# Side-chain replacements in a nanobody directed at a bacterial DUF35 domain-containing protein

Target, a bacterial DUF35 domain-containing protein: MPTNRLLPTPDADSKPFWDGCREHKLLFQKCASCGHVRWPAGVICPQCHGRDAQWIEARGQGVVYSYAIYHQAFHPAFKDNLPYVVAVVELAEGPMLLGNIVDCPQHDLRCDMAVQAAWDDVTAQCSLPKFRPLGP

Starting nanobody, numbered sequentially like the target: QVQLVESGGGLVQAGGSLRLSCAASGSTLFFVFEGWYRQAPGKQRELVAAIILGYLKYYADSVKGRFTLSRDNAKNTVYLQMNSLKPEDTAVYYCNVLSLTEYWGQGTQVTVSS

Modelled complex:
């Protein structure tokens, strides 16, 4: 299906995250001073205000903290994907990420359900992290 | 339960700059949509710029290259930096966010004189 999709606008702070997504890796900053793992990327750690961080690769597993099902498009680019499920996913490494839940019937959605990263390769240069139920 | 406080509007000469702020307060976990609409007298409200799903940015064609949307997560505030302003940018600007329900700011007037 051709897509007239909105694409991310990476900046210097977020570029490594998006480069990782192209390789189907979730990369997050880990503060070198206090160990806080964060999203979105930034120059200063929100926990301790340290300026040094290293990028780590997350396992891609987490739980649904909360979710909503949207029956009206919040932008015309989403009109063909309704109803659209958005979850706040708490990743095992600590960060919370907004993501579309895929491959999950609505009646199976629940808070605390286990999920894993699922990749949407929108273009050759851009992949988006989505989430699906964690299967055996 | 969410309140939006807009600021930064005013009167400016053509070619000038303004920075609008929308600070969100109240209990909510996240916004799937955070954006600015504007409405000029006698016209329909139009979407100017938005952050969608926390990372997708949209700009109307009429403002691309002149307006920049940014977010300060620590302050839970969205900014619209408006450069190279034109008289046709004159409007009331409204902050709009969507979480479980939709919330609107009160509107702030931007007037660009020639």
């Amino acid at each position: 299906m051709p897509t007239n999709r909105l694409l991310p606008t990476p900046d210097a702070d977020s570029k490594p995250f998006w480069d990782g997504c192209r390789e189907h890796k979730l990369l997050f900053q880990k503060c070198a001073s206090c160990g806080h793992v964060r999203w979105p990327a930034g120059v200063i750690c929100p926990q301790c205000h340290g300026r040094d961080a290293q990028w780590i690769e997350a396992r891609g597993q987490g739980v649904v903290y909360s979710y909503a099902i949207y029956h009206q498009a919040f932008h015309p680019a989403f009109k063909d994907n309704l109803p659209y499920v958005v979850a706040v996913v708490e990743l095992a490494e600590g960060p919370m990420l907004l993501g579309n839940i895929v491959d999950c019937p609505q009646h199976d959605l629940r808070c605390d359900m286990a999920v894993q990263a699922a990749w949407d390769d929108v273009t050759a240069q851009c992949s988006l992290p989505k989430f699906r139920p964690l299967g055996p | 339960q969410v309140q939006l406080v807009e600021s930064g509007g005013g009167l400016v000469q053509a070619g000038g700059s303004l920075r609008l702020s929308c600070a969100a307060s109240g209990s909510t976990l996240f916004f799937v949509f955070e954006g600015w609409y504007r409405q000029a007298p006698g016209k329909q409200r139009e979407l100017v710029a938005a952050i969608i799903l926390g990372y997708l940015k949209y700009y109307a064609d009429s403002v691309k290259g002149r307006f920049t949307l940014s977010r300060d997560n620590a302050k839970n505030t969205v900014y619209l930096q408006m450069n190279s302003l034109k008289p046709e940018d004159t409007a009331v600007y409204y902050c709009n966010v969507l979480s479980l329900t939709e919330y609107w700011g009160q509107g702030t007037q931007v007037t660009v004189s020639s």

All structures and outcomes described here are computed, and no statement about binding rests on measurement.

## Design 1: V32T

V32T, in CDR1, scores above the starting nanobody. Valine makes nonpolar contacts with target Y70, F74 and V86. Threonine keeps the two aromatic contacts, gives up V86 and forms a hydrogen bond with Y70, while binder L53 loses target Y84. The side chains have nearly the same shape, so the new hydroxyl is the likely source of the gain. This design becomes the parent.

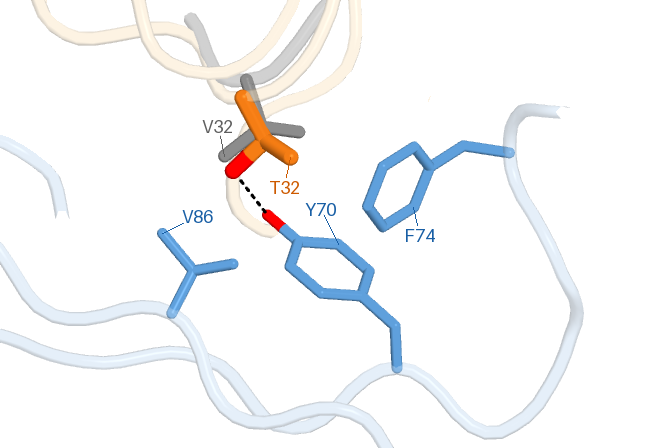
V32T beside target Y70, F74 and V86, with the old side chain in gray, the new one in orange and target residues in blue. Dashes in these pictures mark polar contacts in a single prediction; some don't hold up in repeat predictions, and the text doesn't count them.

## Design 2: L53F

L53F, in CDR2, is predicted to be severely damaging. Leucine rests against target V86, whereas phenylalanine also reaches F74, F78 and Y84. Binder T32 regains target V86, but binder I52 loses target H75. The broader contact does not explain the result, although the rigid ring may crowd the site. The parent is retained.

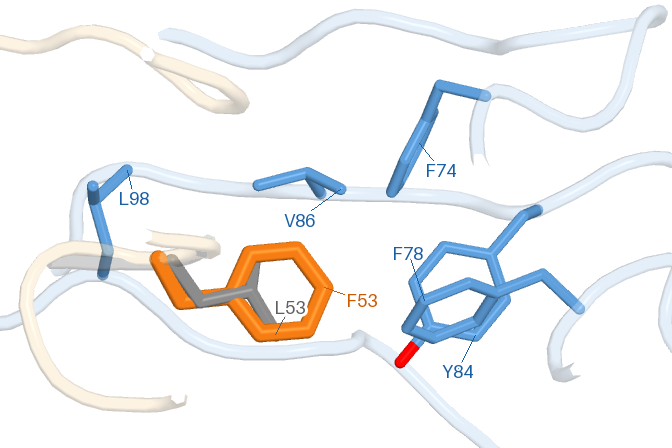
L53F among target F74, F78, Y84, V86 and L98.

## Design 3: K57Q/L100G

K57Q/L100G outperforms the parent in silico. In CDR2, lysine lies against target T9, while glutamine only grazes L6, L7 and T9. In CDR3, glycine gives up the leucine's contact with target A68 and makes a backbone hydrogen bond to Y70, as the one from binder S99 disappears. Glycine's flexibility may ease the loop against this strand, but neither replacement is tested alone. Both are carried forward.

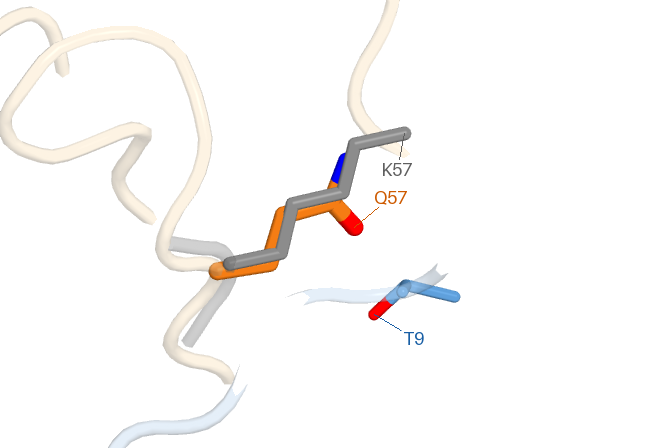
K57Q next to target T9.

## Design 4: T101E

T101E is predicted to be tolerated, with no appreciable change. Neither threonine nor glutamate makes a persistent target contact from this CDR3 position, so the added charge probably has nothing to act on. The replacement is not adopted.

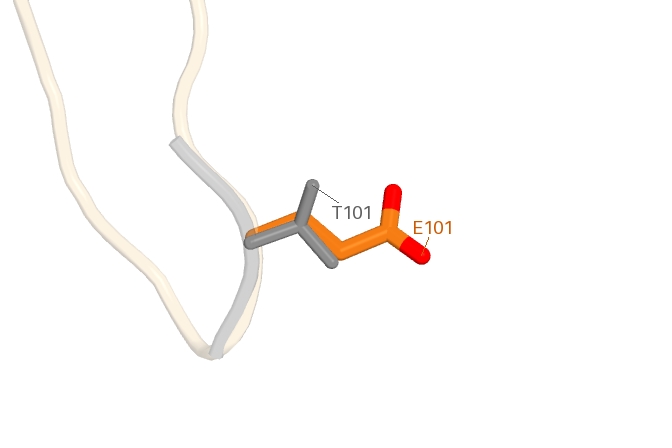
T101E, with no target residue near enough to be drawn.

## Design 5: L98K

L98K, in CDR3, scores level with the parent, which stays in place. Leucine touches target Y70 and F74, and lysine only F74; binder I52 also loses target H75. The aliphatic stem of lysine may stand in for part of the leucine surface.

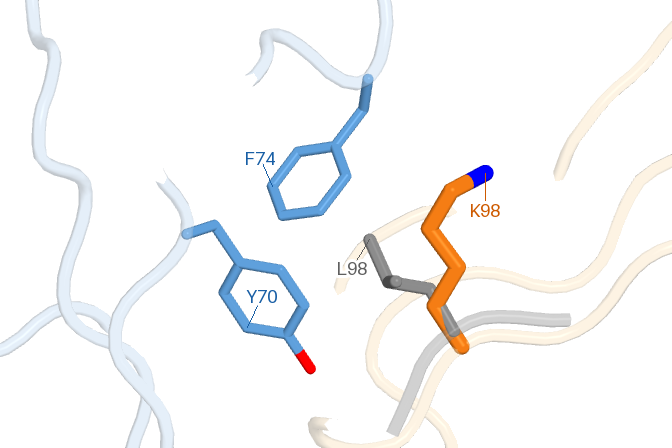
L98K beside target Y70 and F74.

## Design 6: Y58S

Y58S, in CDR2, is predicted to be advantageous. Serine preserves the tyrosine's contacts with target L6 and H75 and adds a hydrogen bond to H75, although binder I52 loses target F74. A short side chain plausibly places its hydroxyl better for the histidine than a long aromatic one can. This design is the new parent.

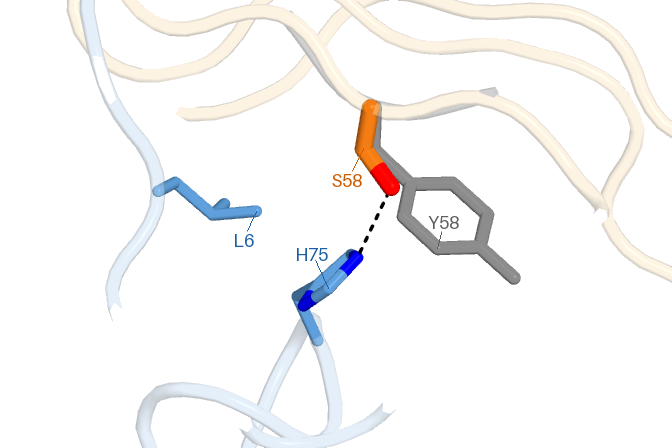
Y58S with target L6 and H75.

## Design 7: F30I/L98V

F30I/L98V scores far below the parent and is discarded. In CDR1, F30 covers target V88, M96 and L98, and isoleucine no longer reaches M96. Valine at binder position 98 still meets target Y70 and F74. Elsewhere, binder T32, S58 and framework N73 lose target F74, L6 and P40, respectively. Two smaller side chains may leave the interface underfilled, but their effects cannot be separated.

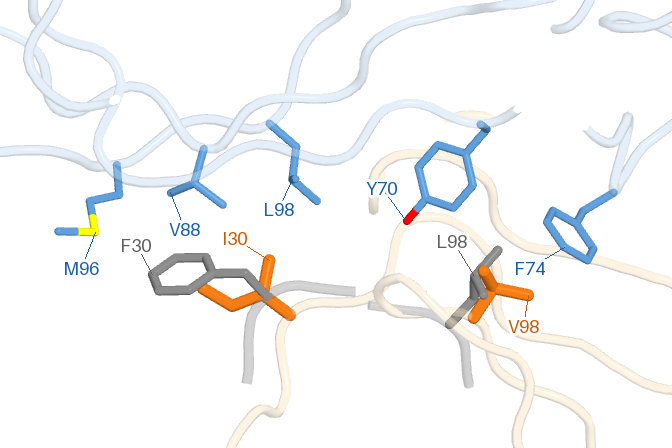
F30I/L98V with target Y70, F74, V88, M96 and L98.

## Design 8: T32V

The reversion T32V underperforms in silico. Valine recovers target V86 but cannot hydrogen-bond to Y70 from its side chain. A new backbone hydrogen bond between binder Q57 and target L7 does not compensate. Agreeing with design 1, this suggests that the hydroxyl is worth more than the extra nonpolar contact, and threonine stays.

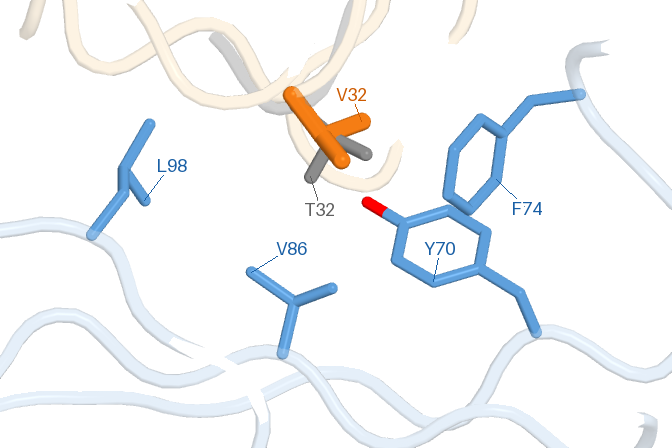
T32V near target Y70, F74, V86 and L98.

## Design 9: L56V

In CDR2, L56V is predicted to be highly damaging. Leucine spans L6, L7 and P8 in the target's N-terminal loop and L128 on a strand, whereas valine reaches only L6 and L7. Surrounding contacts shift: binder Y55 picks up target P8, but T32 and F33 both lose target F74. Valine appears too short to bridge this hydrophobic site, and the parent keeps leucine.

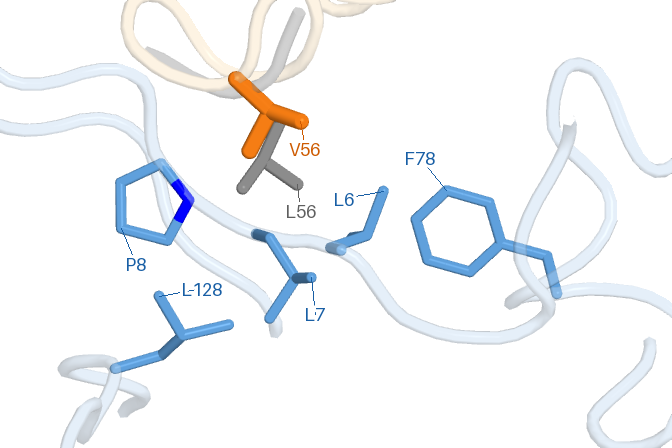
L56V with target L6, L7, P8, F78 and L128.

## Design 10: L53V/L56V

L53V/L56V also falls far below the parent in score and is dropped. It shortens the two CDR2 leucines that meet target V86 and the site around P8 and L128. The complex cannot be modelled reliably, so no new contacts can be assigned. Since L56V alone incurs a large penalty, the effect of L53V remains unknown.

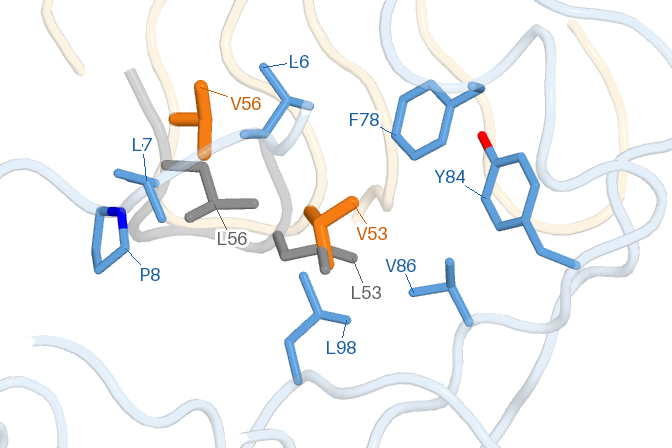
L53V/L56V with target L6, L7, P8, F78, Y84, V86 and L98.

## Design 11: L53T

L53T is predicted to be tolerated and scores about the same as the parent, which is kept. Threonine maintains the leucine's contact with target V86 and adds target L98, while binder Q57 gains a backbone hydrogen bond with target L7. Set beside L53F, this suggests that the position accepts a smaller, partly polar side chain more readily than a bulky ring.

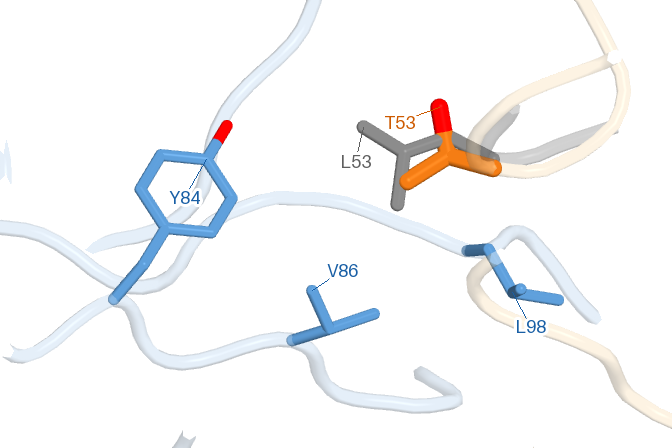
L53T near target Y84, V86 and L98.

## Design 12: F30W/L56Y

F30W/L56Y underperforms by a wide margin in silico. Tryptophan keeps target V88 and L98 but trades M96 for S66. Tyrosine keeps target L6, L7 and P8 but trades L128 for F78. The larger rings may fit poorly despite several new contacts from neighboring CDR2 residues, though neither replacement can be blamed individually. Neither is carried forward.

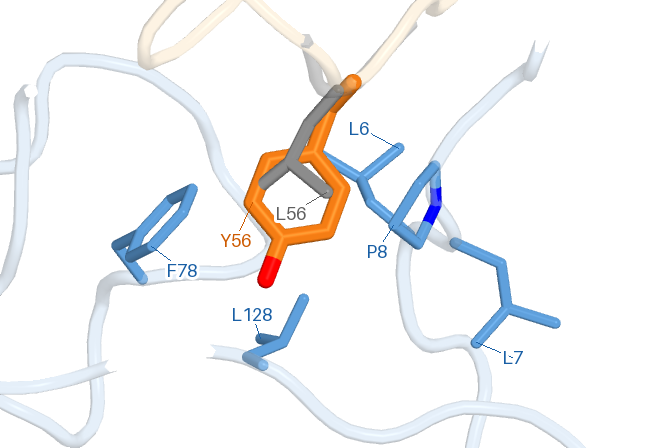
L56Y with target L6, L7, P8, F78 and L128.

## Design 13: T32V/Q57K

T32V/Q57K scores below the parent and is set aside. Valine again exchanges the hydrogen bond with target Y70 for contact with V86. Lysine, like glutamine, only skims target L6, L7 and T9. The decline resembles that of T32V alone, suggesting that binder position 57 matters little here.

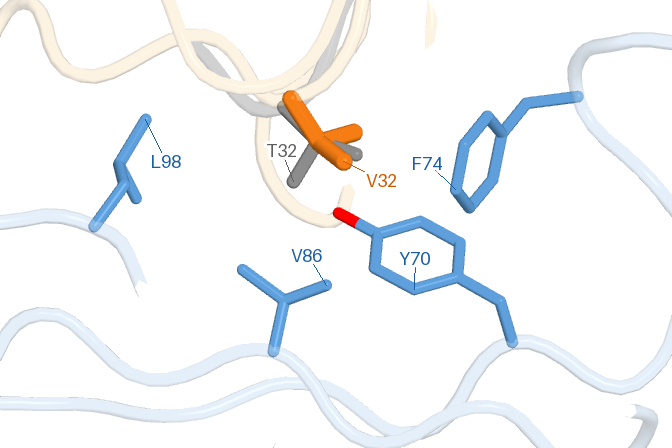
T32V with target Y70, F74, V86 and L98.

## Design 14: L56I

L56I is predicted to be damaging, though less so than L56V. Isoleucine retains target L6 and L7 but loses P8 and L128. Binder Y55 gains target P8 and a backbone hydrogen bond with T9, while binder S58 loses its nonpolar contacts with target L6 and H75. Because isoleucine matches leucine in size, branching close to the backbone probably spoils the fit. The parent is unchanged.

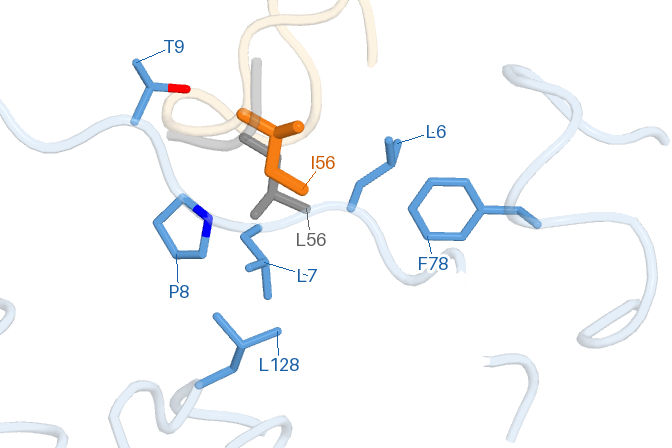
L56I with target L6, L7, P8, T9, F78 and L128.

## Design 15: T32V/G100E

T32V/G100E underperforms the parent in silico and is not kept. Valine once more gains target V86 at the expense of the Y70 hydrogen bond. Glutamate only brushes target Y67, A68 and Y70, and the backbone bond to Y70 returns from binder position 100 to S99. T32V alone gives a comparable decline, so no separate cost of G100E is established.

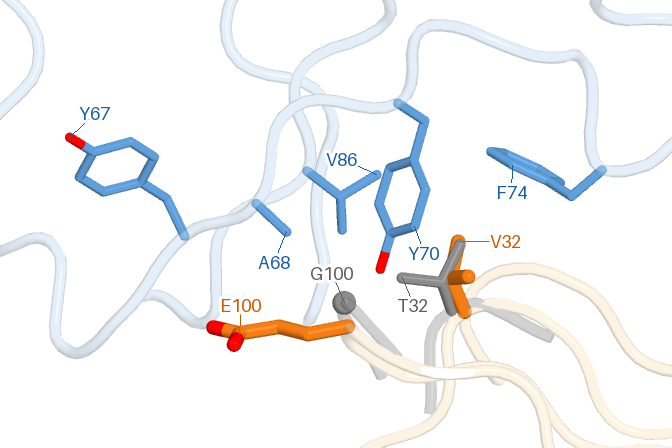
T32V/G100E with target Y67, A68, Y70, F74 and V86.

## Design 16: L53F/S58Y

L53F/S58Y scores far below the parent and is rejected. Phenylalanine again extends beyond target V86 to F74, F78 and Y84. Tyrosine still touches target L6 and H75 but lacks serine's hydrogen bond to H75. Each residue is disfavored in an earlier single comparison, so both probably contribute.

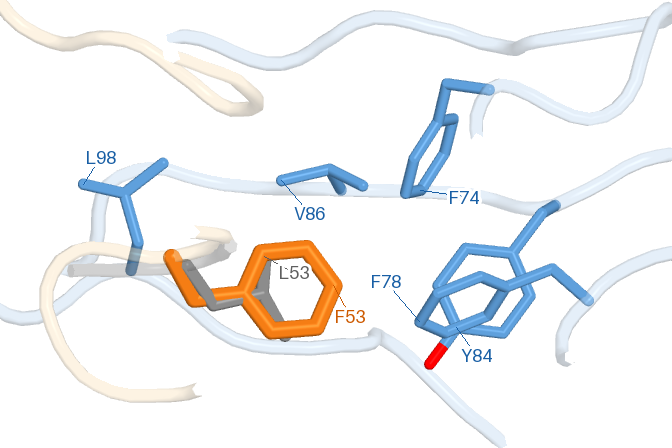
L53F with target F74, F78, Y84, V86 and L98.

## The best design and the preferences of the target

Design 6, carrying V32T/K57Q/Y58S/L100G, is the best overall. It scores far above the starting nanobody, and its interface is predicted with confidence.

Final nanobody: QVQLVESGGGLVQAGGSLRLSCAASGSTLFFTFEGWYRQAPGKQRELVAAIILGYLQSYADSVKGRFTLSRDNAKNTVYLQMNSLKPEDTAVYYCNVLSGTEYWGQGTQVTVSS

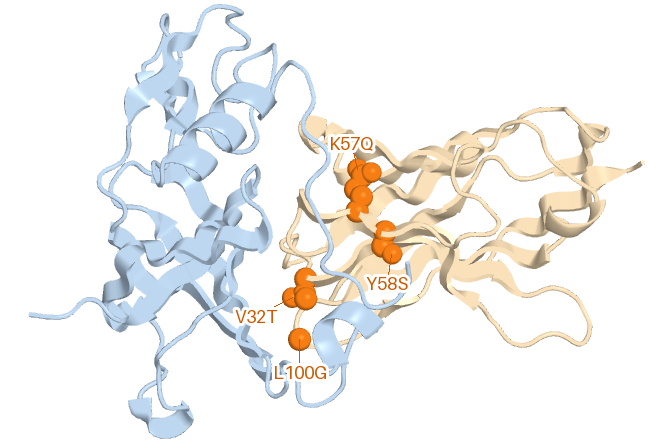
The final complex, with the target in pale blue, the binder in pale orange and side chains that differ from the start as orange spheres.

The predictions favor closely fitted hydrophobic side chains accompanied by small hydroxyl-bearing ones. Binder position 56 prefers leucine, the only residue tried that joins target L6, L7 and P8 to L128. Threonine at binder position 32 and serine at 58 supply hydrogen bonds to target Y70 and H75. F30 is best kept over target V88, M96 and L98, and G100 offers a backbone bond to target Y70, although the evidence for both comes from paired replacements. Binder F33, I52, Y55 and N73 also contact the target but remain untested.

Binder position 53 accepts leucine or threonine against target V86, position 98 accepts leucine or lysine, and positions 57 and 101 appear permissive. The predictions argue against valine or isoleucine at 56, phenylalanine at 53, valine at 32 and tyrosine at 58. On this surface, shape and well-placed hydrogen bonds appear to matter more than added bulk.